Fitting a nanobody to a thioesterase-like protein

A binder at this site has to cover a patch of leucines and valines while also accommodating the arginines and backbone polar groups around it. Burying greasy side chains is favorable, but burying a polar group without a partner is costly. The target is a fluoroacetyl-CoA-specific thioesterase-like domain-containing protein from a Chloroflexota bacterium, and the binder is a nanobody that meets it with the loops CDR1, CDR2 and CDR3.

Target sequence: MIGLMEITSHRSVERLLPEGHTTVGYEVHVRHLAPTAPGATIEVTTRLTEVKGNKLYFDVECREGDKLLGSGIHKRAIVPADF

Starting nanobody: QVQLQESGGGLVQPGGSLRLSCAASGSISILFDMGWYRQTPGNQRELVATIFIGGLTKYADSLKGRFTISRENAENTVYLQMNSLKPEDTAIYYCKYLEVIDTYTDRDYWGQGTQVTVSS

Here is the predicted structure of the unmutated complex.
């Protein structure tokens, strides 16, 4: 579930950002390894692995119990929240 | 557990400079901000400067560009360069370390404080 990986990564750093700033995703490189069963409980885990200027790099993973559903890398940039 | 060690305070003449440092040790993560606050007797702690994840900085408006915060990530140390010091800058300066544990949980760590005295 790529959308949940992005939301989870965004939320994980949100409170460490200066007022008036957010992150935007610009890269998702994820292998989709298995389909999600109907009604199943899934767990998304994100881990910030590197900070390089305004760029944030995450390892992302999605599981159903012990079953790996997807994994990969997600990249976000710190940007002003307004245009 | 994070421990903070401040240094660099002392007595200085008006117009002088000091460089404060704060070294963080213990279970350091990359999910943190650091900053400096100051407190005078009878008043609440006030923000001096923050350096955020990703390297952006914020300063209290009243400092008029006299102070600079910087970070040396290899040593988990932040510095506060204080120039053109005035008697009004006399205060205890505290280092703050903020980390986010999860969606609802922050953890603040404070140093013991270092006295800066600007004497006319």

Residues are numbered sequentially along each chain, without an antibody numbering scheme. Every structure and outcome here is computed, and none is measured in a lab. Each round makes one or more swaps in the working design, the best so far, and is judged against it.

Round 1 makes the swap G54N in CDR2, where the glycine grazes target V51, G53, N54 and I78. The variant is predicted to bind more loosely and is set aside. It has no reliable pose, but a plausible reason is that this spot needs glycine's small size or backbone freedom.

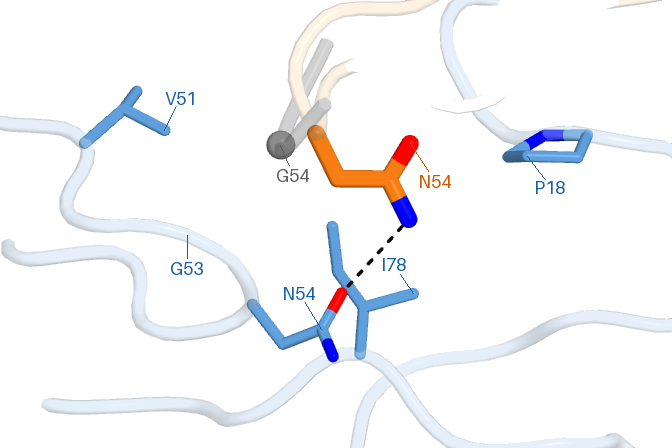
G54N near target P18, V51, G53, N54 and I78, with the old side chain gray, the new one orange and target residues blue. In every panel, a dashed line is a polar contact in that particular model; the text goes by what most predictions agree on, which may be fewer bonds.

Round 2 tries L31F in CDR1, where the leucine rests on target L16 and L48. With L31F in place, predicted binding falls, so the leucine stays. The modelled complex is uncertain, and a rigid ring may be too bulky here.

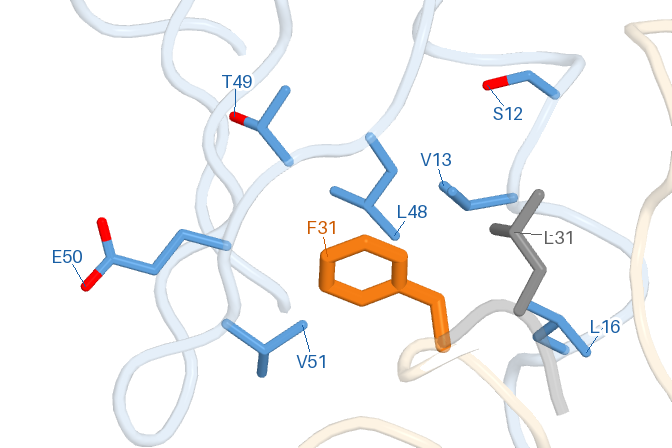
L31F among target S12, V13, L16 and L48 through V51.

Round 3 combines F52I, T105S and D106Q. Binder F52 lies on target L17 and P18, while T105 makes a backbone hydrogen bond to target R15 and D106 forms a salt bridge with it. Predicted binding goes down, and the swaps are dropped. No dependable pose emerges; losing the ring or the charge could matter, but the effects cannot be separated.

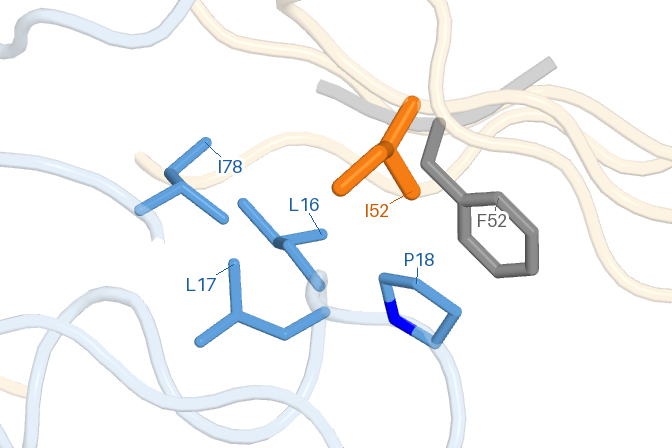
F52I beside target L16, L17, P18 and I78.

Round 4 tests D106I, replacing the CDR3 aspartate that leans on target R15 and pairs with its charge. Against the working design, the prediction is worse, and the swap is discarded. The model cannot place this variant with confidence, perhaps because the salt bridge is lost with nothing to compensate.

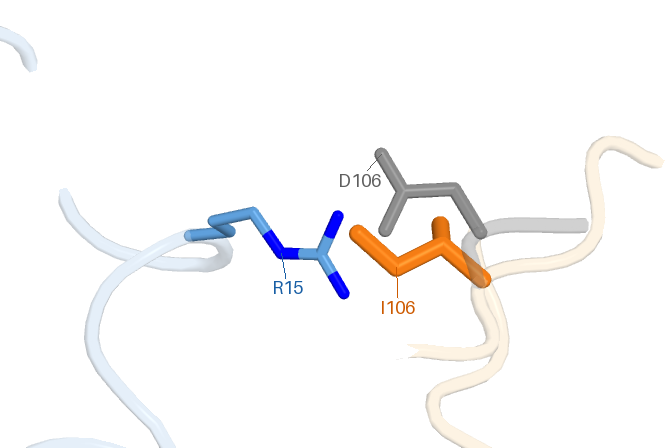
D106I and target R15, with the variant laid onto the earlier design's pose.

Round 5 brings I30W to CDR1, where the isoleucine lies along target strand residues L48, T49 and E50. From what the model says, the swap likely has little effect on binding, so I30 remains. Tryptophan keeps those contacts, reaches target V51 and hydrogen bonds to the backbone of T49. The added contacts do not explain the level result.

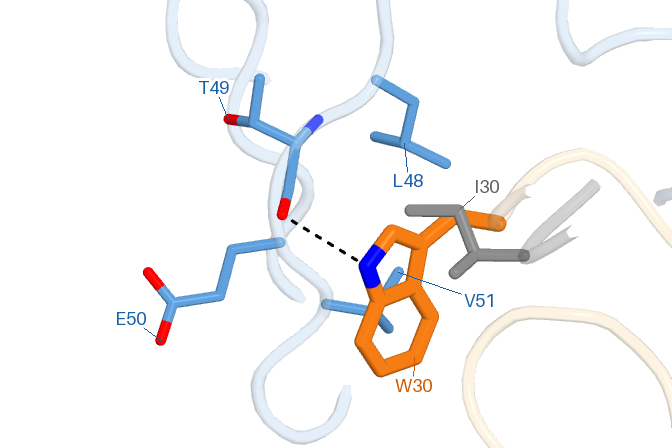
I30W along target L48, T49, E50 and V51.

Round 6 makes D33S in CDR1, where the aspartate sits against target L16. Predicted binding suffers, and the swap is not kept. There is no trustworthy pose to inspect, though serine may be too short to fill the same space.

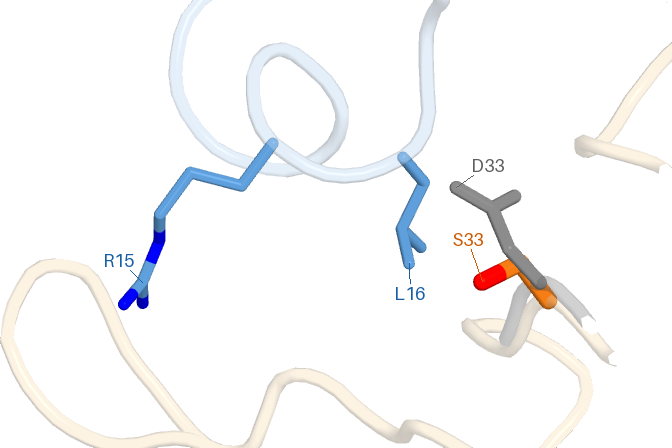
D33S near target R15 and L16.

Round 7 tries F52D, replacing the CDR2 ring that covers target L17 and P18. This variant is expected to bind more loosely, so F52 stays. Its placement is unresolved, but aromatic rings generally stack well on proline, whereas a carboxylate would give up water for a nonpolar surface.

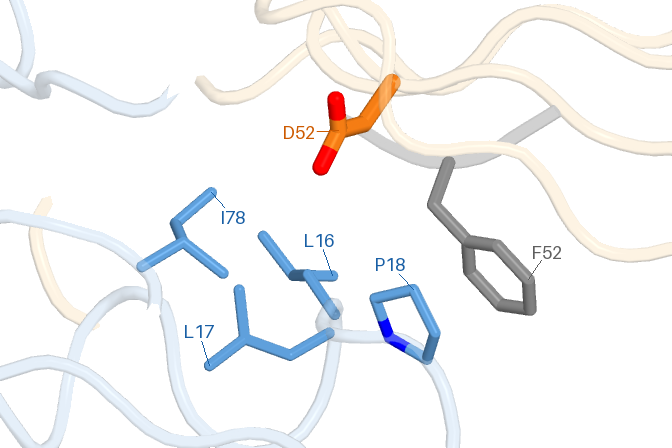
F52D beside target L16, L17, P18 and I78.

Round 8 tests I53L in CDR2, where the isoleucine touches target L16 and V51. With I53L in place, predicted binding rises, and this becomes the working design. Leucine keeps L16 and trades V51 for target V13, L48 and L56. The two side chains are isomers, but leucine branches farther from the backbone, which probably lets it reach into the greasy space between the target's helix and strands.

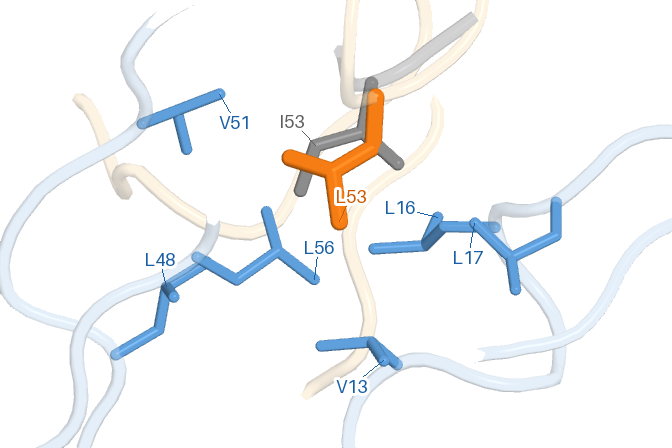
I53L among target V13, L16, L17, L48, V51 and L56.

Round 9 makes D106L, replacing the aspartate that forms the salt bridge with target R15. Predicted binding goes down sharply, and the working design is unchanged. No reliable pose is found, which suggests that the interface as presently arranged depends on that charge pair.

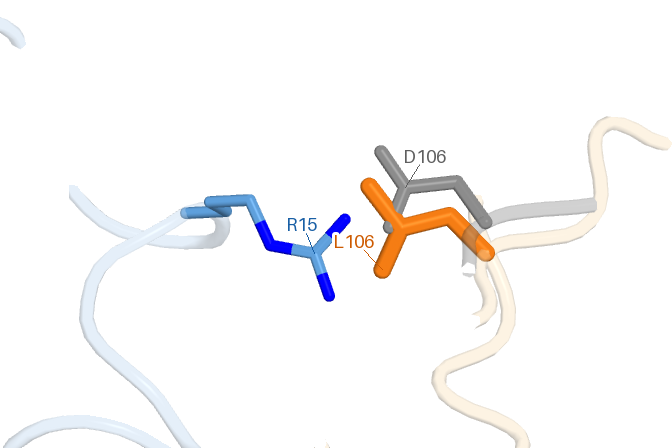
D106L and target R15, with the variant laid onto the earlier design's pose.

Round 10 tries G54I at the glycine that brushes target V51, G53, N54 and I78. Compared with the working design, the prediction is far worse, so glycine stays. The pose is again uncertain. Both a polar and a nonpolar replacement have now lost ground, pointing to crowding or backbone strain as the likely cause.

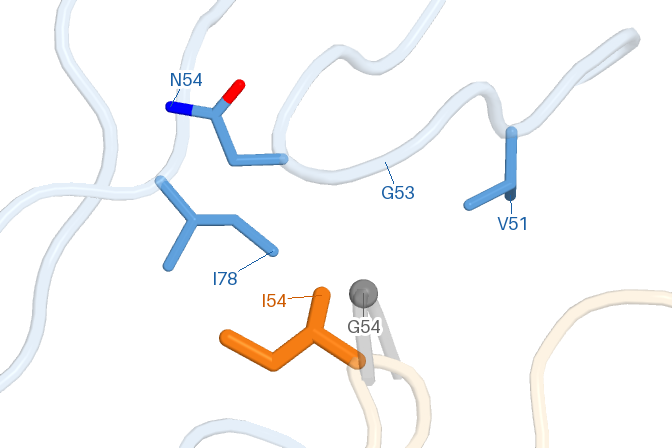
G54I near target V51, G53, N54 and I78.

Round 11 combines D33P, F52V and T103A. Binder D33 touches target L16, F52 covers L17 and P18, and T103 makes a backbone hydrogen bond to R15. According to the model, the set likely diminishes binding greatly, and it is dropped. With no credible pose and all three loops altered, no single swap can be blamed.

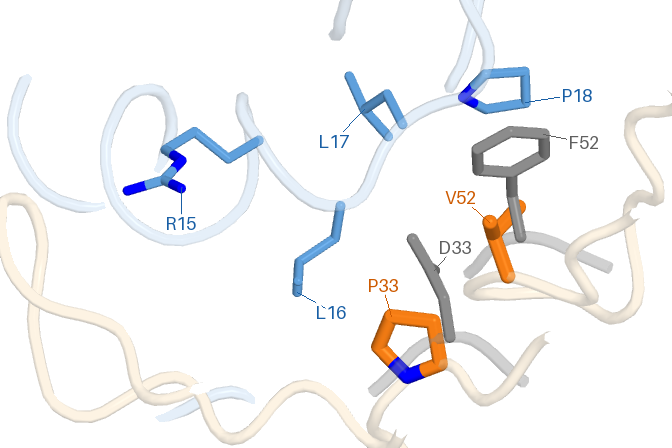
F52V and D33P around target R15, L16, L17 and P18.

Round 12 combines L31P, D33N and D106L. Binder L31 rests on target L16 and L48, D33 touches L16, and D106 pairs with R15. Predicted binding improves, and all three swaps enter the working design. P31 now touches target V51, N33 adds a hydrogen bond to the backbone of L16, and L106 lies against R15 and L16.

Unchanged residues shift too. Binder F32 gains target L48, T103 bonds to the backbone of target T46, and Y104 meets target R11, while binder I30 leaves target V51 and binder V100 and D102 let go of R15. D106L alone was predicted to be very harmful, so its effect depends on its company. The rearranged interface may no longer need the salt bridge, but the credit belongs to the set.

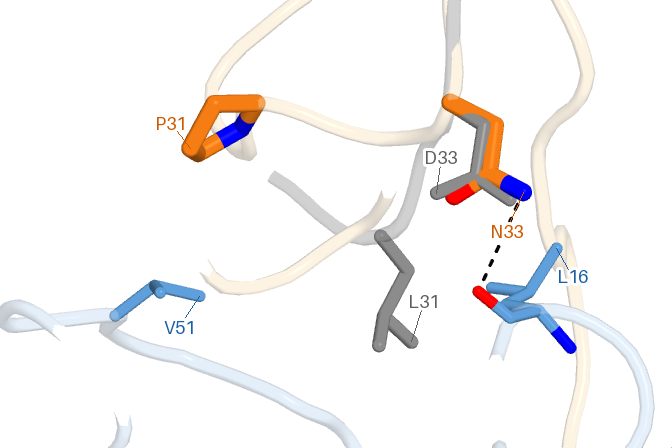
L31P and D33N near target L16 and V51, with the old binder laid onto the new pose.

Round 13 tests T103I in CDR3, where the threonine hydrogen bonds to the backbone of target T46. The variant is predicted to bind far more loosely and is set aside. Isoleucine instead touches target R11 and makes a backbone hydrogen bond to R15; binder P31 changes partners, and F32 loses target L48. Threonine's hydroxyl, which isoleucine lacks, probably helps hold the working design's pose.

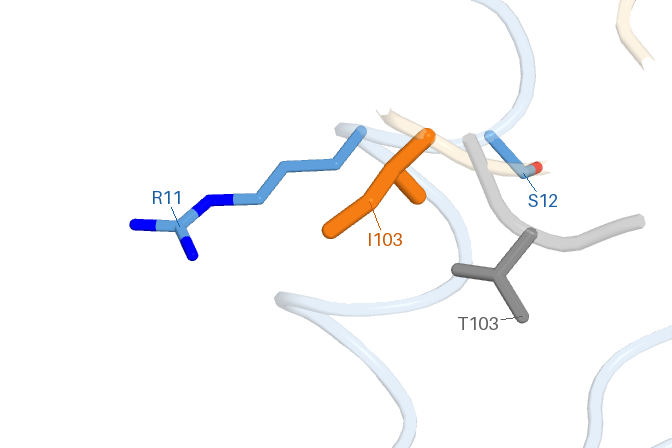
T103I near target R11 and S12, with the old binder laid onto the new pose.

Round 14 makes F32I in CDR1, where the ring spans target L16 and L48. With this swap, predicted binding falls steeply, so F32 is retained. Isoleucine reaches only L16, and binder Y104 loses target R11, although new contacts form elsewhere. The ring's reach from helix to strand seems to matter more than greasiness alone.

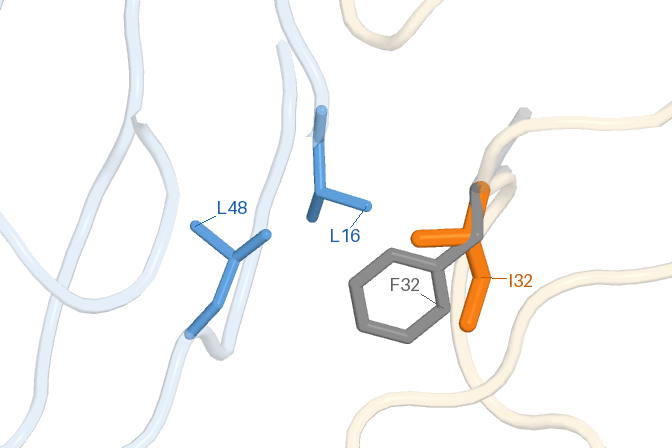
F32I beside target L16 and L48.

Round 15 tries N33V, replacing the asparagine that touches target L16 and bonds to its backbone. Predicted binding goes down a long way, and N33 stays. Valine still touches L16, but its side chain cannot hydrogen bond. CDR2 gains contacts while binder I30, P31 and Y104 lose some, suggesting that the amide helps seat the whole nanobody.

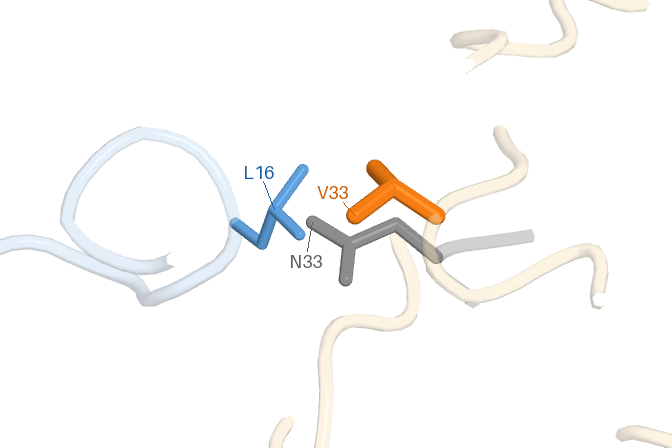
N33V against target L16.

Round 16 tests V100L in CDR3, where the valine touches target L16. Against the working design, the prediction is better, and the swap is kept. Leucine holds on to L16 and also reaches target S12, so its extra carbon probably fills space along the helix.

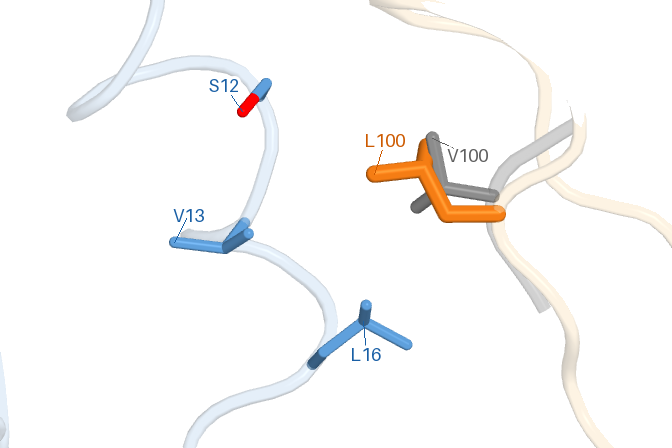
V100L beside target S12, V13 and L16.

The best design overall carries L31P, D33N, I53L, V100L and D106L. It is predicted to bind far better than the starting nanobody, and its interface is modelled with confidence.

Final nanobody: QVQLQESGGGLVQPGGSLRLSCAASGSISIPFNMGWYRQTPGNQRELVATIFLGGLTKYADSLKGRFTISRENAENTVYLQMNSLKPEDTAIYYCKYLELIDTYTLRDYWGQGTQVTVSS

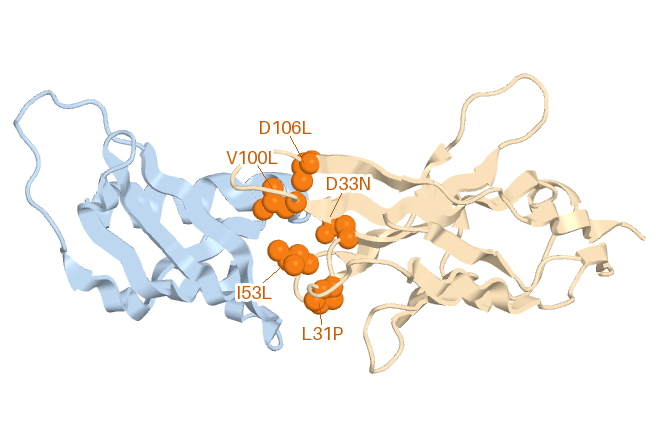
The whole final complex, with the target pale blue, the binder pale orange and the side chains that differ from the start as orange spheres.

The predictions favor a binder that surrounds target L16 with well-fitted nonpolar side chains. Leucine suits binder positions 53 and 100, joined by the untested L98, and phenylalanine at 32 bridges to target L48. At the edges, binder F52 covers target L17 and P18, Y104 lies along the helix near target R11, and position 30 accepts isoleucine or tryptophan about equally.

They also favor polar side chains that bond to the target's backbone: asparagine at binder 33 for L16 and threonine at 103 for T46. Facing target R15, aspartate at 106 is preferred in the starting arrangement, and leucine comes out ahead only alongside binder P31 and N33.

The swaps to avoid, by these predictions, are those that add a side chain at binder 54, put a bulky ring at 31 or an acid at 52, shrink the ring at 32, make 33 or 103 nonpolar, or remove the charge at 106 with no accompanying change.